Client: What surface does this antibody cover on the EIIA component of the Escherichia coli N,N'-diacetylchitobiose-specific PTS system?

Consultant: It lies across a helical face where hydrophobic side chains are interspersed with glutamates and glutamines. Every structure and binding verdict here comes from modelling the interface, not from measurement.

Client: Here is the target: MMDLDNIPDTQTEAEELEEVVMGLIINSGQARSLAYAALKQAKQGDFAAAKAMMDQSRMALNEAHLVQTKLIEGDAGEGKMKVSLVLVHAQDHLMTSMLARELITELIELHEKLKA

And here is the starting antibody Fv: VH: QVQLVQSGAEVKKPGASVKVSCKAFGYIFTDYLIHWVRQAPGQGLEWVGWINPLFGFKRYAQKFQGRVTMTRDTSISTAYMELSRLRSDDTAVYYCARGDDIGAAGLASWGQGTMVTVSS VL: DIQMTQSPSSVSASVGDRVTIACQASQYISFYLNWYQQRPGKAPQLLIYAASIRASGVPSRFSGSGSGTDFTLTINSLQPEDFATYYCQQEKSLRPTFGGGTKLEIK

How do they meet?

Consultant: Numbering runs sequentially along each chain rather than following an antibody scheme, and residues marked heavy-chain or light-chain are the binder's. Heavy-chain L33, W50, N52 and F57 gather around target M22, while heavy-chain F55 rests against target V86 and H89. Light-chain F31 covers target L34, Q56 and M59, and light-chain K92 forms a salt bridge with target E63.

Client: The first step is light-chain Y32S, in CDR-L1. What happens?

Consultant: It is predicted to be tolerated, and the start remains the best design so far. Tyrosine leans on target Q30, whereas the small serine finds no lasting partner. The binder shifts, and new contacts, such as heavy-chain W50 with target I26, may offset the loss.

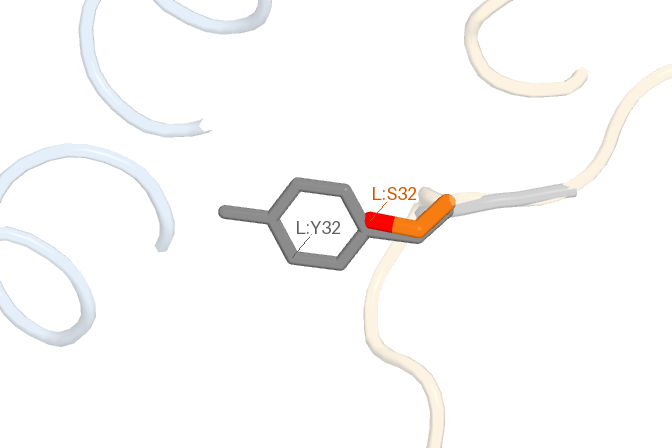
Light-chain Y32S, with the old binder laid onto the new pose, shows the old side chain in gray and the new in orange; target residues, blue in close-ups, are too distant to appear. Dashes in these pictures mark polar contacts in a single prediction; the text follows the consensus of the predictions, so the two can differ.

Client: What about heavy-chain F55Y in CDR-H2 with light-chain A50F in CDR-L2?

Consultant: The pair is predicted to bind worse and is dropped. Tyrosine adds hydrogen bonds to the backbone of target L85 and V86, and the new phenylalanine presses on target S33 and L34, where alanine made little contact. But the binder moves, and light-chain F31 loses target L34 and M59. Added bulk may displace it, though neither change can be blamed alone.

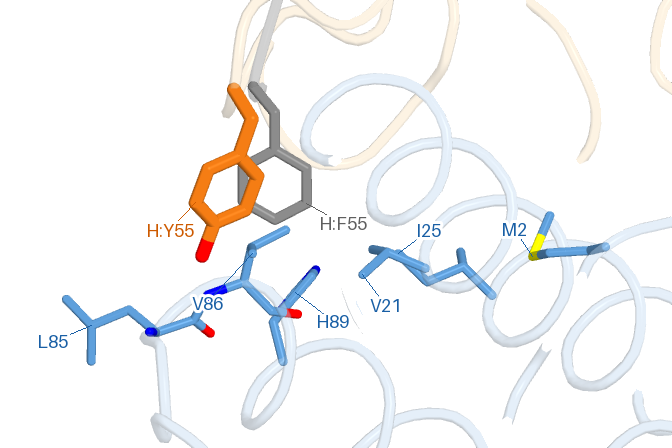
Heavy-chain F55Y is shown with target M2, V21, I25, L85, V86 and H89.

Client: And heavy-chain A105L in CDR-H3 with light-chain Y32K?

Consultant: This step is expected to enhance affinity, and both changes carry forward. Leucine reaches target Q30, S33 and L34, where alanine had no stable contact. Lysine keeps tyrosine's packing against target Q30, hydrogen-bonds to N27 and Q30, and takes over the salt bridge to target E63 from light-chain K92. A long, positive side chain seems suited to this polar patch, but the credit belongs to the pair.

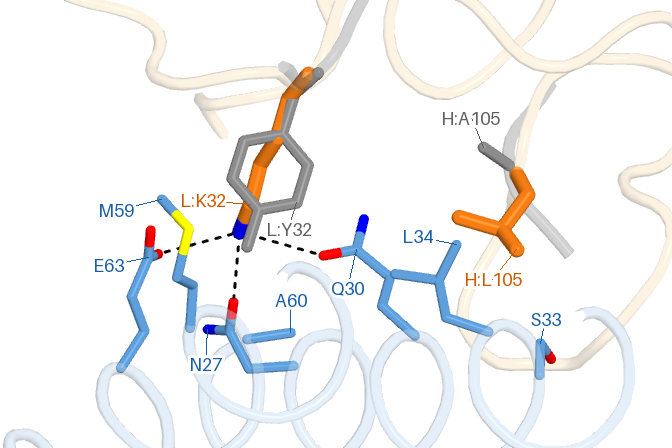
Light-chain Y32K and heavy-chain A105L appear with target N27, Q30, S33, L34, M59, A60 and E63.

Client: How does heavy-chain D101P, in CDR-H3, fare on that background?

Consultant: Predicted binding is about the same, so it is not kept. Aspartate has a salt bridge to target R32 and a hydrogen bond to S33, while proline only grazes S33. Gains elsewhere, including heavy-chain I102 against target Y36, may compensate.

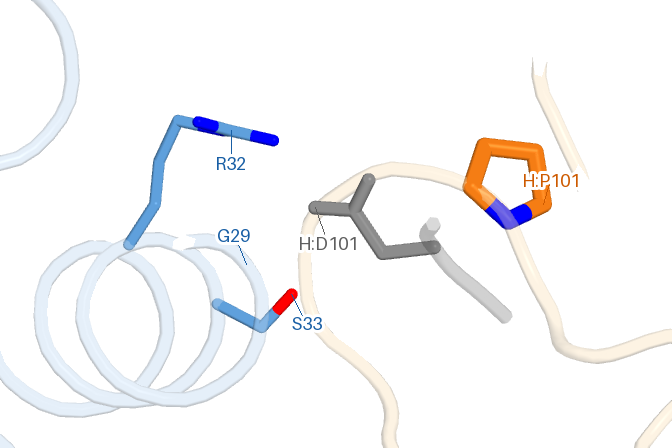
Heavy-chain D101P is shown beside target G29, R32 and S33.

Client: What comes of heavy-chain N52I in CDR-H2 plus light-chain K32E?

Consultant: Together they are predicted to be damaging and are set aside. Isoleucine only brushes target M22, which asparagine packed against. Glutamate gives up lysine's bonds to target N27, Q30 and E63 and lies against L34 in a shifted pose. Repulsion from target E63 is plausible, although this step does not isolate it.

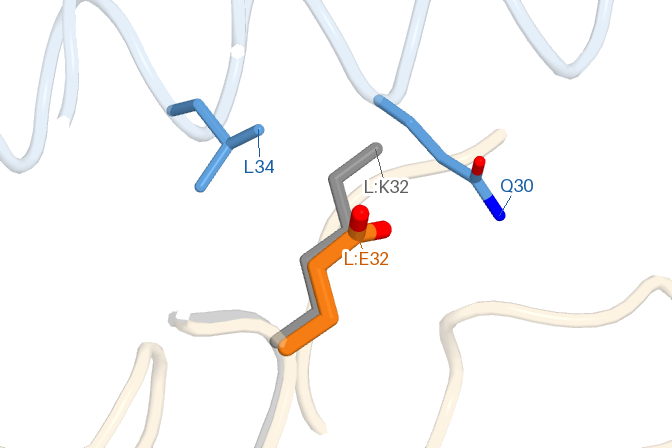
Light-chain K32E appears with target Q30 and L34, with the old binder laid onto the new pose.

Client: What does heavy-chain I102D do in CDR-H3?

Consultant: It is predicted to be tolerated, without replacing the best design so far. Isoleucine contacts target I25 and H93. Aspartate loses I25 but hydrogen-bonds to H93 and pairs with target R32. Charged groups pay a price for shedding water, which may cancel the value of those bonds.

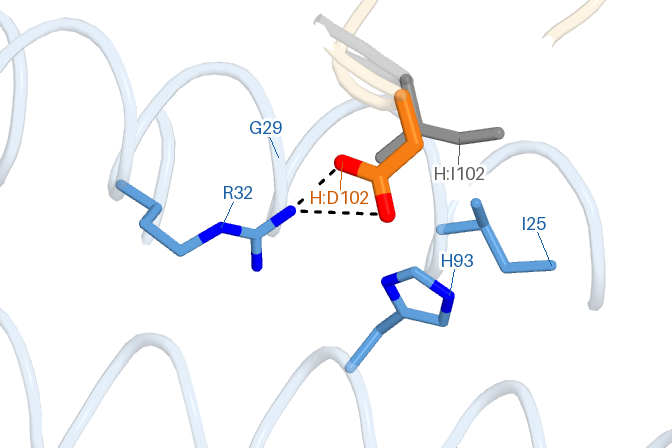
Heavy-chain I102D is drawn with target I25, G29, R32 and H93.

Client: How about heavy-chain F55L with light-chain L94R, in CDR-L3?

Consultant: Expected affinity hardly moves, and neither is retained. The new leucine covers target V86 and H89 as phenylalanine did, suggesting that a ring is not essential there. Arginine turns packing against target E19 into a salt bridge, while heavy-chain L33 loses target M22.

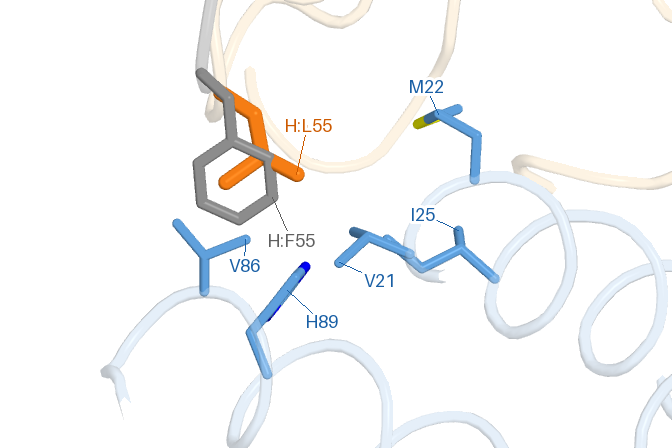
Heavy-chain F55L is shown among target V21, M22, I25, V86 and H89.

Client: And heavy-chain I34L in CDR-H1 with light-chain I53T in CDR-L2?

Consultant: These are predicted to be neutral and are left behind. Neither side chain at heavy-chain 34 holds a target contact. The smaller threonine merely skims target M53 and Q56, so isoleucine's packing on M53 may be worth little, or be offset by rearranged CDR-H3 contacts.

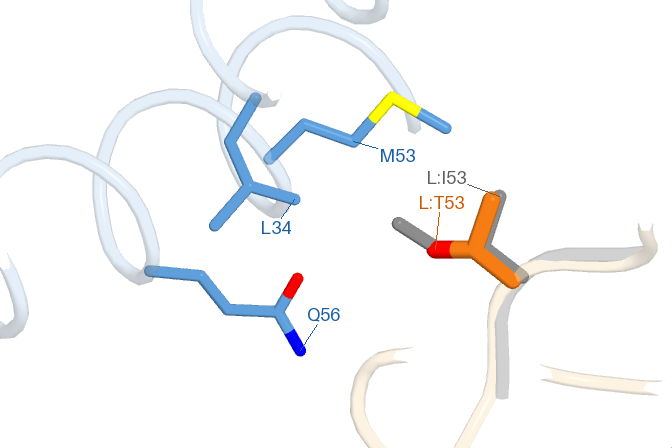
Light-chain I53T appears beside target L34, M53 and Q56.

Client: What is the prediction for heavy-chain N52F?

Consultant: It is expected to help slightly, and it joins the best design so far. Both asparagine and phenylalanine sit against target M22, so no new partner explains the gain. An aromatic face may simply match methionine's nonpolar, sulfur-containing side chain better than an amide does.

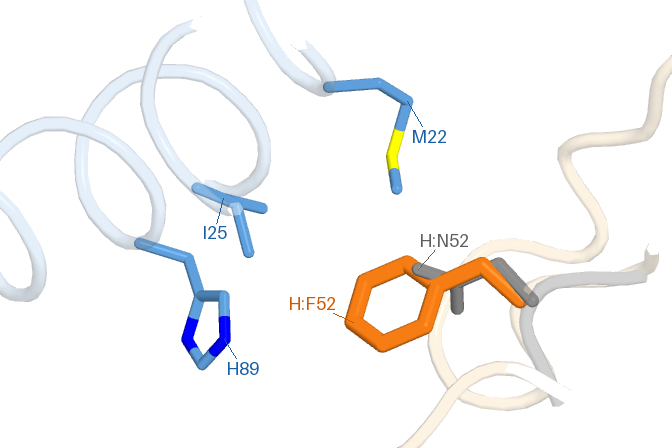
Heavy-chain N52F is drawn with target M22, I25 and H89.

Client: What follows from heavy-chain F57I in CDR-H2 and light-chain K92Y in CDR-L3?

Consultant: The pair is predicted to be tolerated but is not adopted. Isoleucine keeps target E18, M22 and V86 while losing V21, and tyrosine cannot replace lysine's salt bridge to target E63, which is present again in the best design so far. Added packing, including heavy-chain F52 on target H89, may balance this.

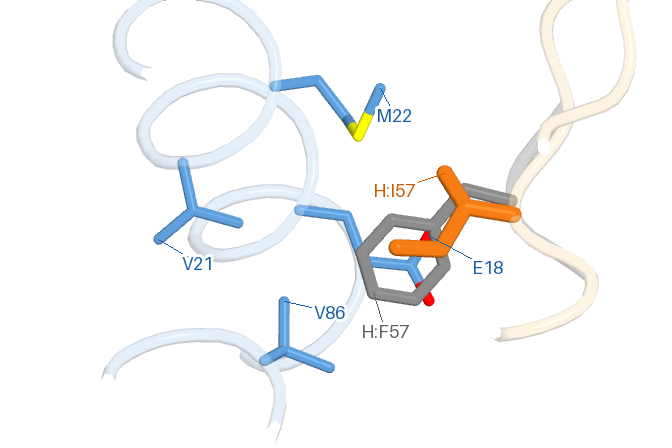
Heavy-chain F57I is shown with target E18, V21, M22 and V86.

Client: And light-chain K92Y alone?

Consultant: Predicted binding again stays level, so lysine remains. Tyrosine trades the salt bridge with target E63 for a hydrogen bond to the backbone of target M1. Both steps suggest that this bridge is dispensable, perhaps because light-chain K32 also engages that glutamate.

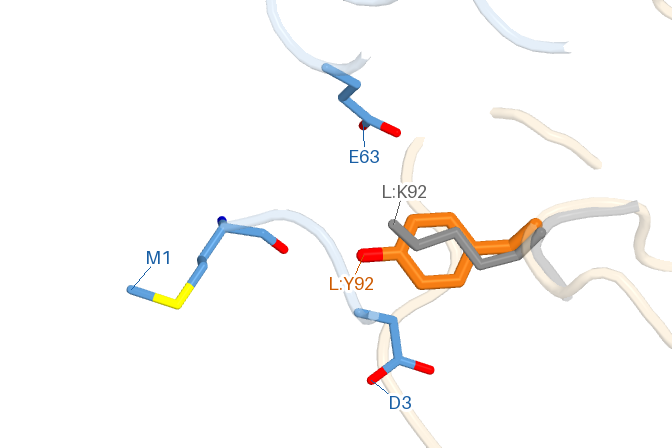
Light-chain K92Y appears with target M1, D3 and E63.

Client: How does light-chain L94K compare?

Consultant: It is expected to reduce affinity, and leucine stays. Lysine preserves the packing on target E19, adds a salt bridge to it and reaches target M22. Light-chain A50 loses its backbone hydrogen bond to target Q56, but the contacts do not clearly explain the decline.

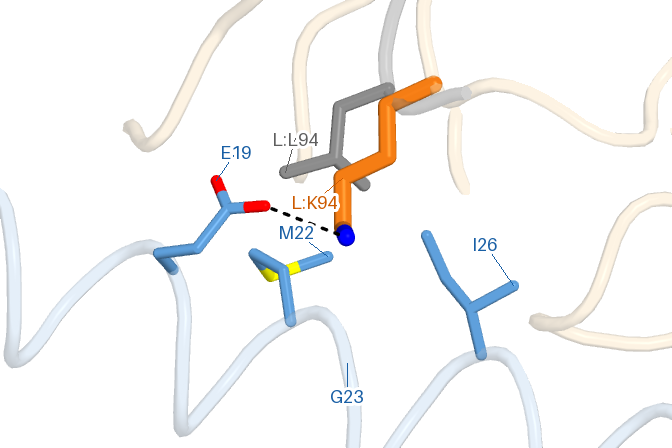
Light-chain L94K is drawn beside target E19, M22, G23 and I26.

Client: What about light-chain F31V, in CDR-L1?

Consultant: That is predicted to bind worse and is discarded. Phenylalanine spans target L34, Q56 and M59, while valine reaches only Q56, and light-chain K32 also loses its bridge to target E63. Valine is hydrophobic too, but apparently too short to cover this patch.

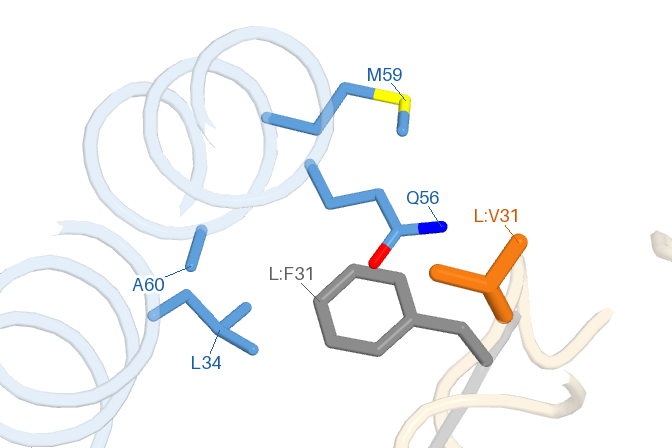
Light-chain F31V is shown with target L34, Q56, M59 and A60.

Client: And light-chain A50L together with light-chain L94Y?

Consultant: This step is predicted to bind far worse, so neither is kept. Leucine meets target L34, but alanine's backbone hydrogen bond to target Q56 disappears. Tyrosine contacts target G23 and I26 in place of E19. The binder shifts, and light-chain F31 loses target L34 and M59, as in the step containing light-chain A50F. That suggests crowding at light-chain 50, though both steps include a second change.

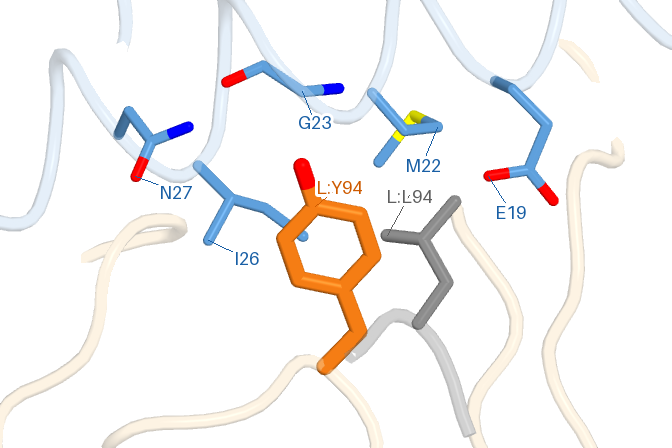
Light-chain L94Y appears among target E19, M22, G23, I26 and N27.

Client: What does heavy-chain F52Y do?

Consultant: It is expected to neither help nor hurt, so phenylalanine stays. The ring still lies on target M22 and the hydroxyl bonds to target H89, while heavy-chain F57 loses target V21. The shared ring seems to matter more than the hydroxyl.

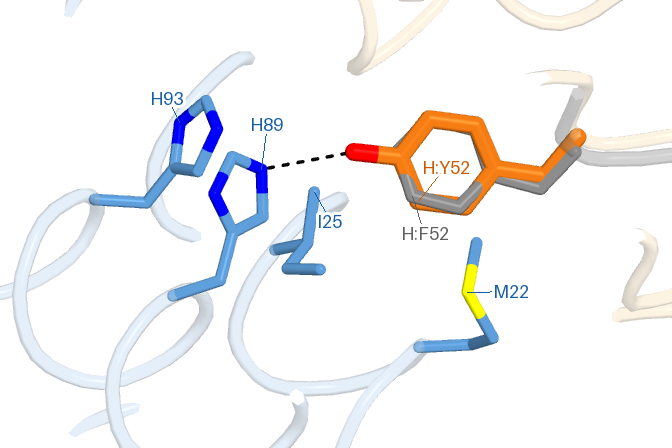
Heavy-chain F52Y is drawn with target M22, I25, H89 and H93.

Client: How does light-chain I53W fare?

Consultant: It is predicted to be advantageous and carries forward. Isoleucine rests only on target M53, whereas tryptophan spreads over A49, A52, M53 and Q56 and hydrogen-bonds to Q56. The small target alanines probably leave room for a broad ring to lie against the helix.

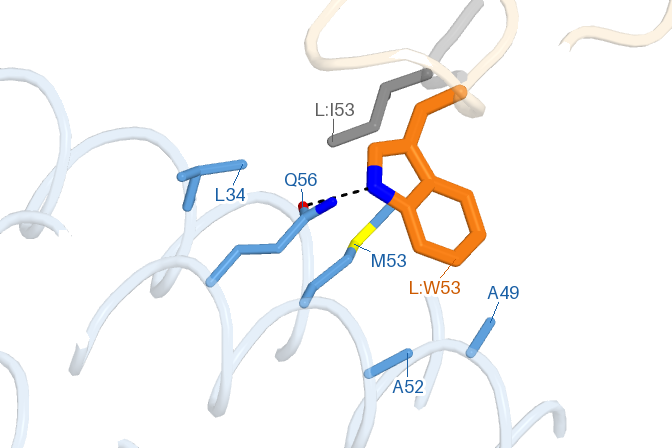
Light-chain I53W is shown with target L34, A49, A52, M53 and Q56.

Client: And light-chain W53R?

Consultant: It is expected to hurt, so tryptophan remains. Arginine keeps the contact with target M53 and a hydrogen bond to Q56, but loses the packing on A49, A52 and Q56. This points to broad coverage, more than the hydrogen bond, as tryptophan's contribution.

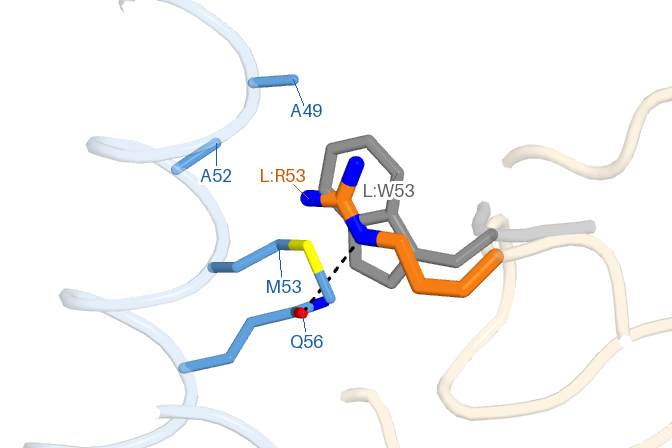
Light-chain W53R appears beside target A49, A52, M53 and Q56.

Client: What about light-chain F31Y with light-chain L94N?

Consultant: They are predicted to be tolerated, leaving the best design so far as it is. Tyrosine preserves the ring's coverage of target L34, Q56 and M59 and bonds to the Q56 backbone. Asparagine stays against target E19 and adds a hydrogen bond. These bonds may do little more than replace ones to water.

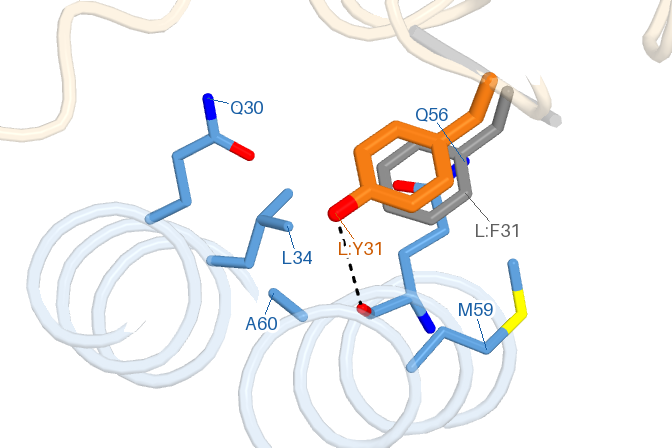
Light-chain F31Y is drawn with target Q30, L34, Q56, M59 and A60.

Client: What happens with light-chain Y49F, in the framework?

Consultant: Predicted affinity is essentially unchanged, and it is not adopted. Tyrosine has only glancing contact with target L34, A37 and M53, and phenylalanine with the first two, so the hydroxyl appears to contribute little.

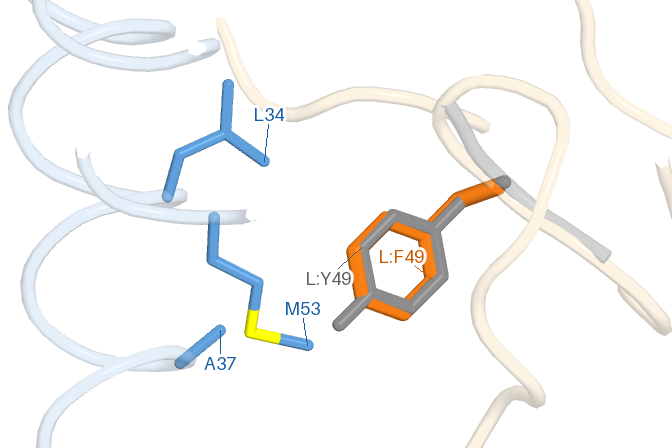
Light-chain Y49F is shown near target L34, A37 and M53.

Client: Which design comes out best overall?

Consultant: The one carrying heavy-chain N52F and A105L with light-chain Y32K and I53W, which is predicted to bind far better than the start and has a confidently modelled interface. Its sequence is: VH: QVQLVQSGAEVKKPGASVKVSCKAFGYIFTDYLIHWVRQAPGQGLEWVGWIFPLFGFKRYAQKFQGRVTMTRDTSISTAYMELSRLRSDDTAVYYCARGDDIGALGLASWGQGTMVTVSS VL: DIQMTQSPSSVSASVGDRVTIACQASQYISFKLNWYQQRPGKAPQLLIYAASWRASGVPSRFSGSGSGTDFTLTINSLQPEDFATYYCQQEKSLRPTFGGGTKLEIK

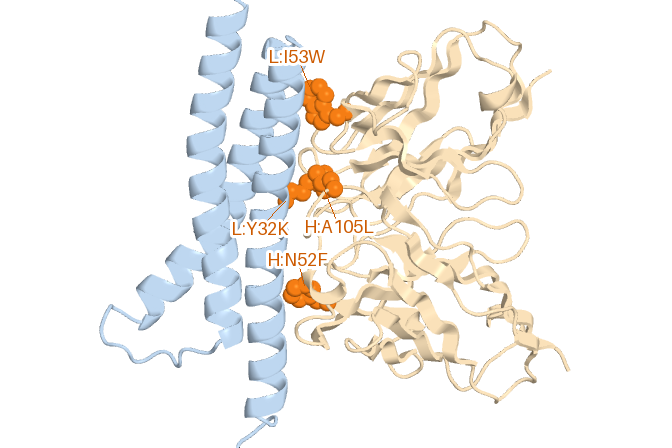
The whole final complex shows the target in pale blue, the binder in pale orange and the side chains that differ from the start as orange spheres.

Client: So what does this target want from a binder?

Consultant: The predictions favor aromatic rings on three patches: tryptophan at light-chain 53 over target A49, A52, M53 and Q56; phenylalanine or tyrosine at light-chain 31 over target L34, Q56 and M59; and, more modestly, either of those two at heavy-chain 52 against target M22. Hydrophobic side chains at heavy-chain 55 and 57 extend that last patch to target V86 and H89. The predictions also favor, as a pair, lysine at light-chain 32 facing target N27, Q30 and E63, and leucine at heavy-chain 105 against target Q30.

They disfavor valine at light-chain 31, arginine in place of tryptophan at light-chain 53, and lysine at light-chain 94. Bulk at light-chain 50 and a negative charge at light-chain 32 also look risky, though that evidence comes from paired changes. An extra hydrogen bond or salt bridge often brings no predicted gain, so the better prospect is to cover more of the helical surface without displacing the contacts already there.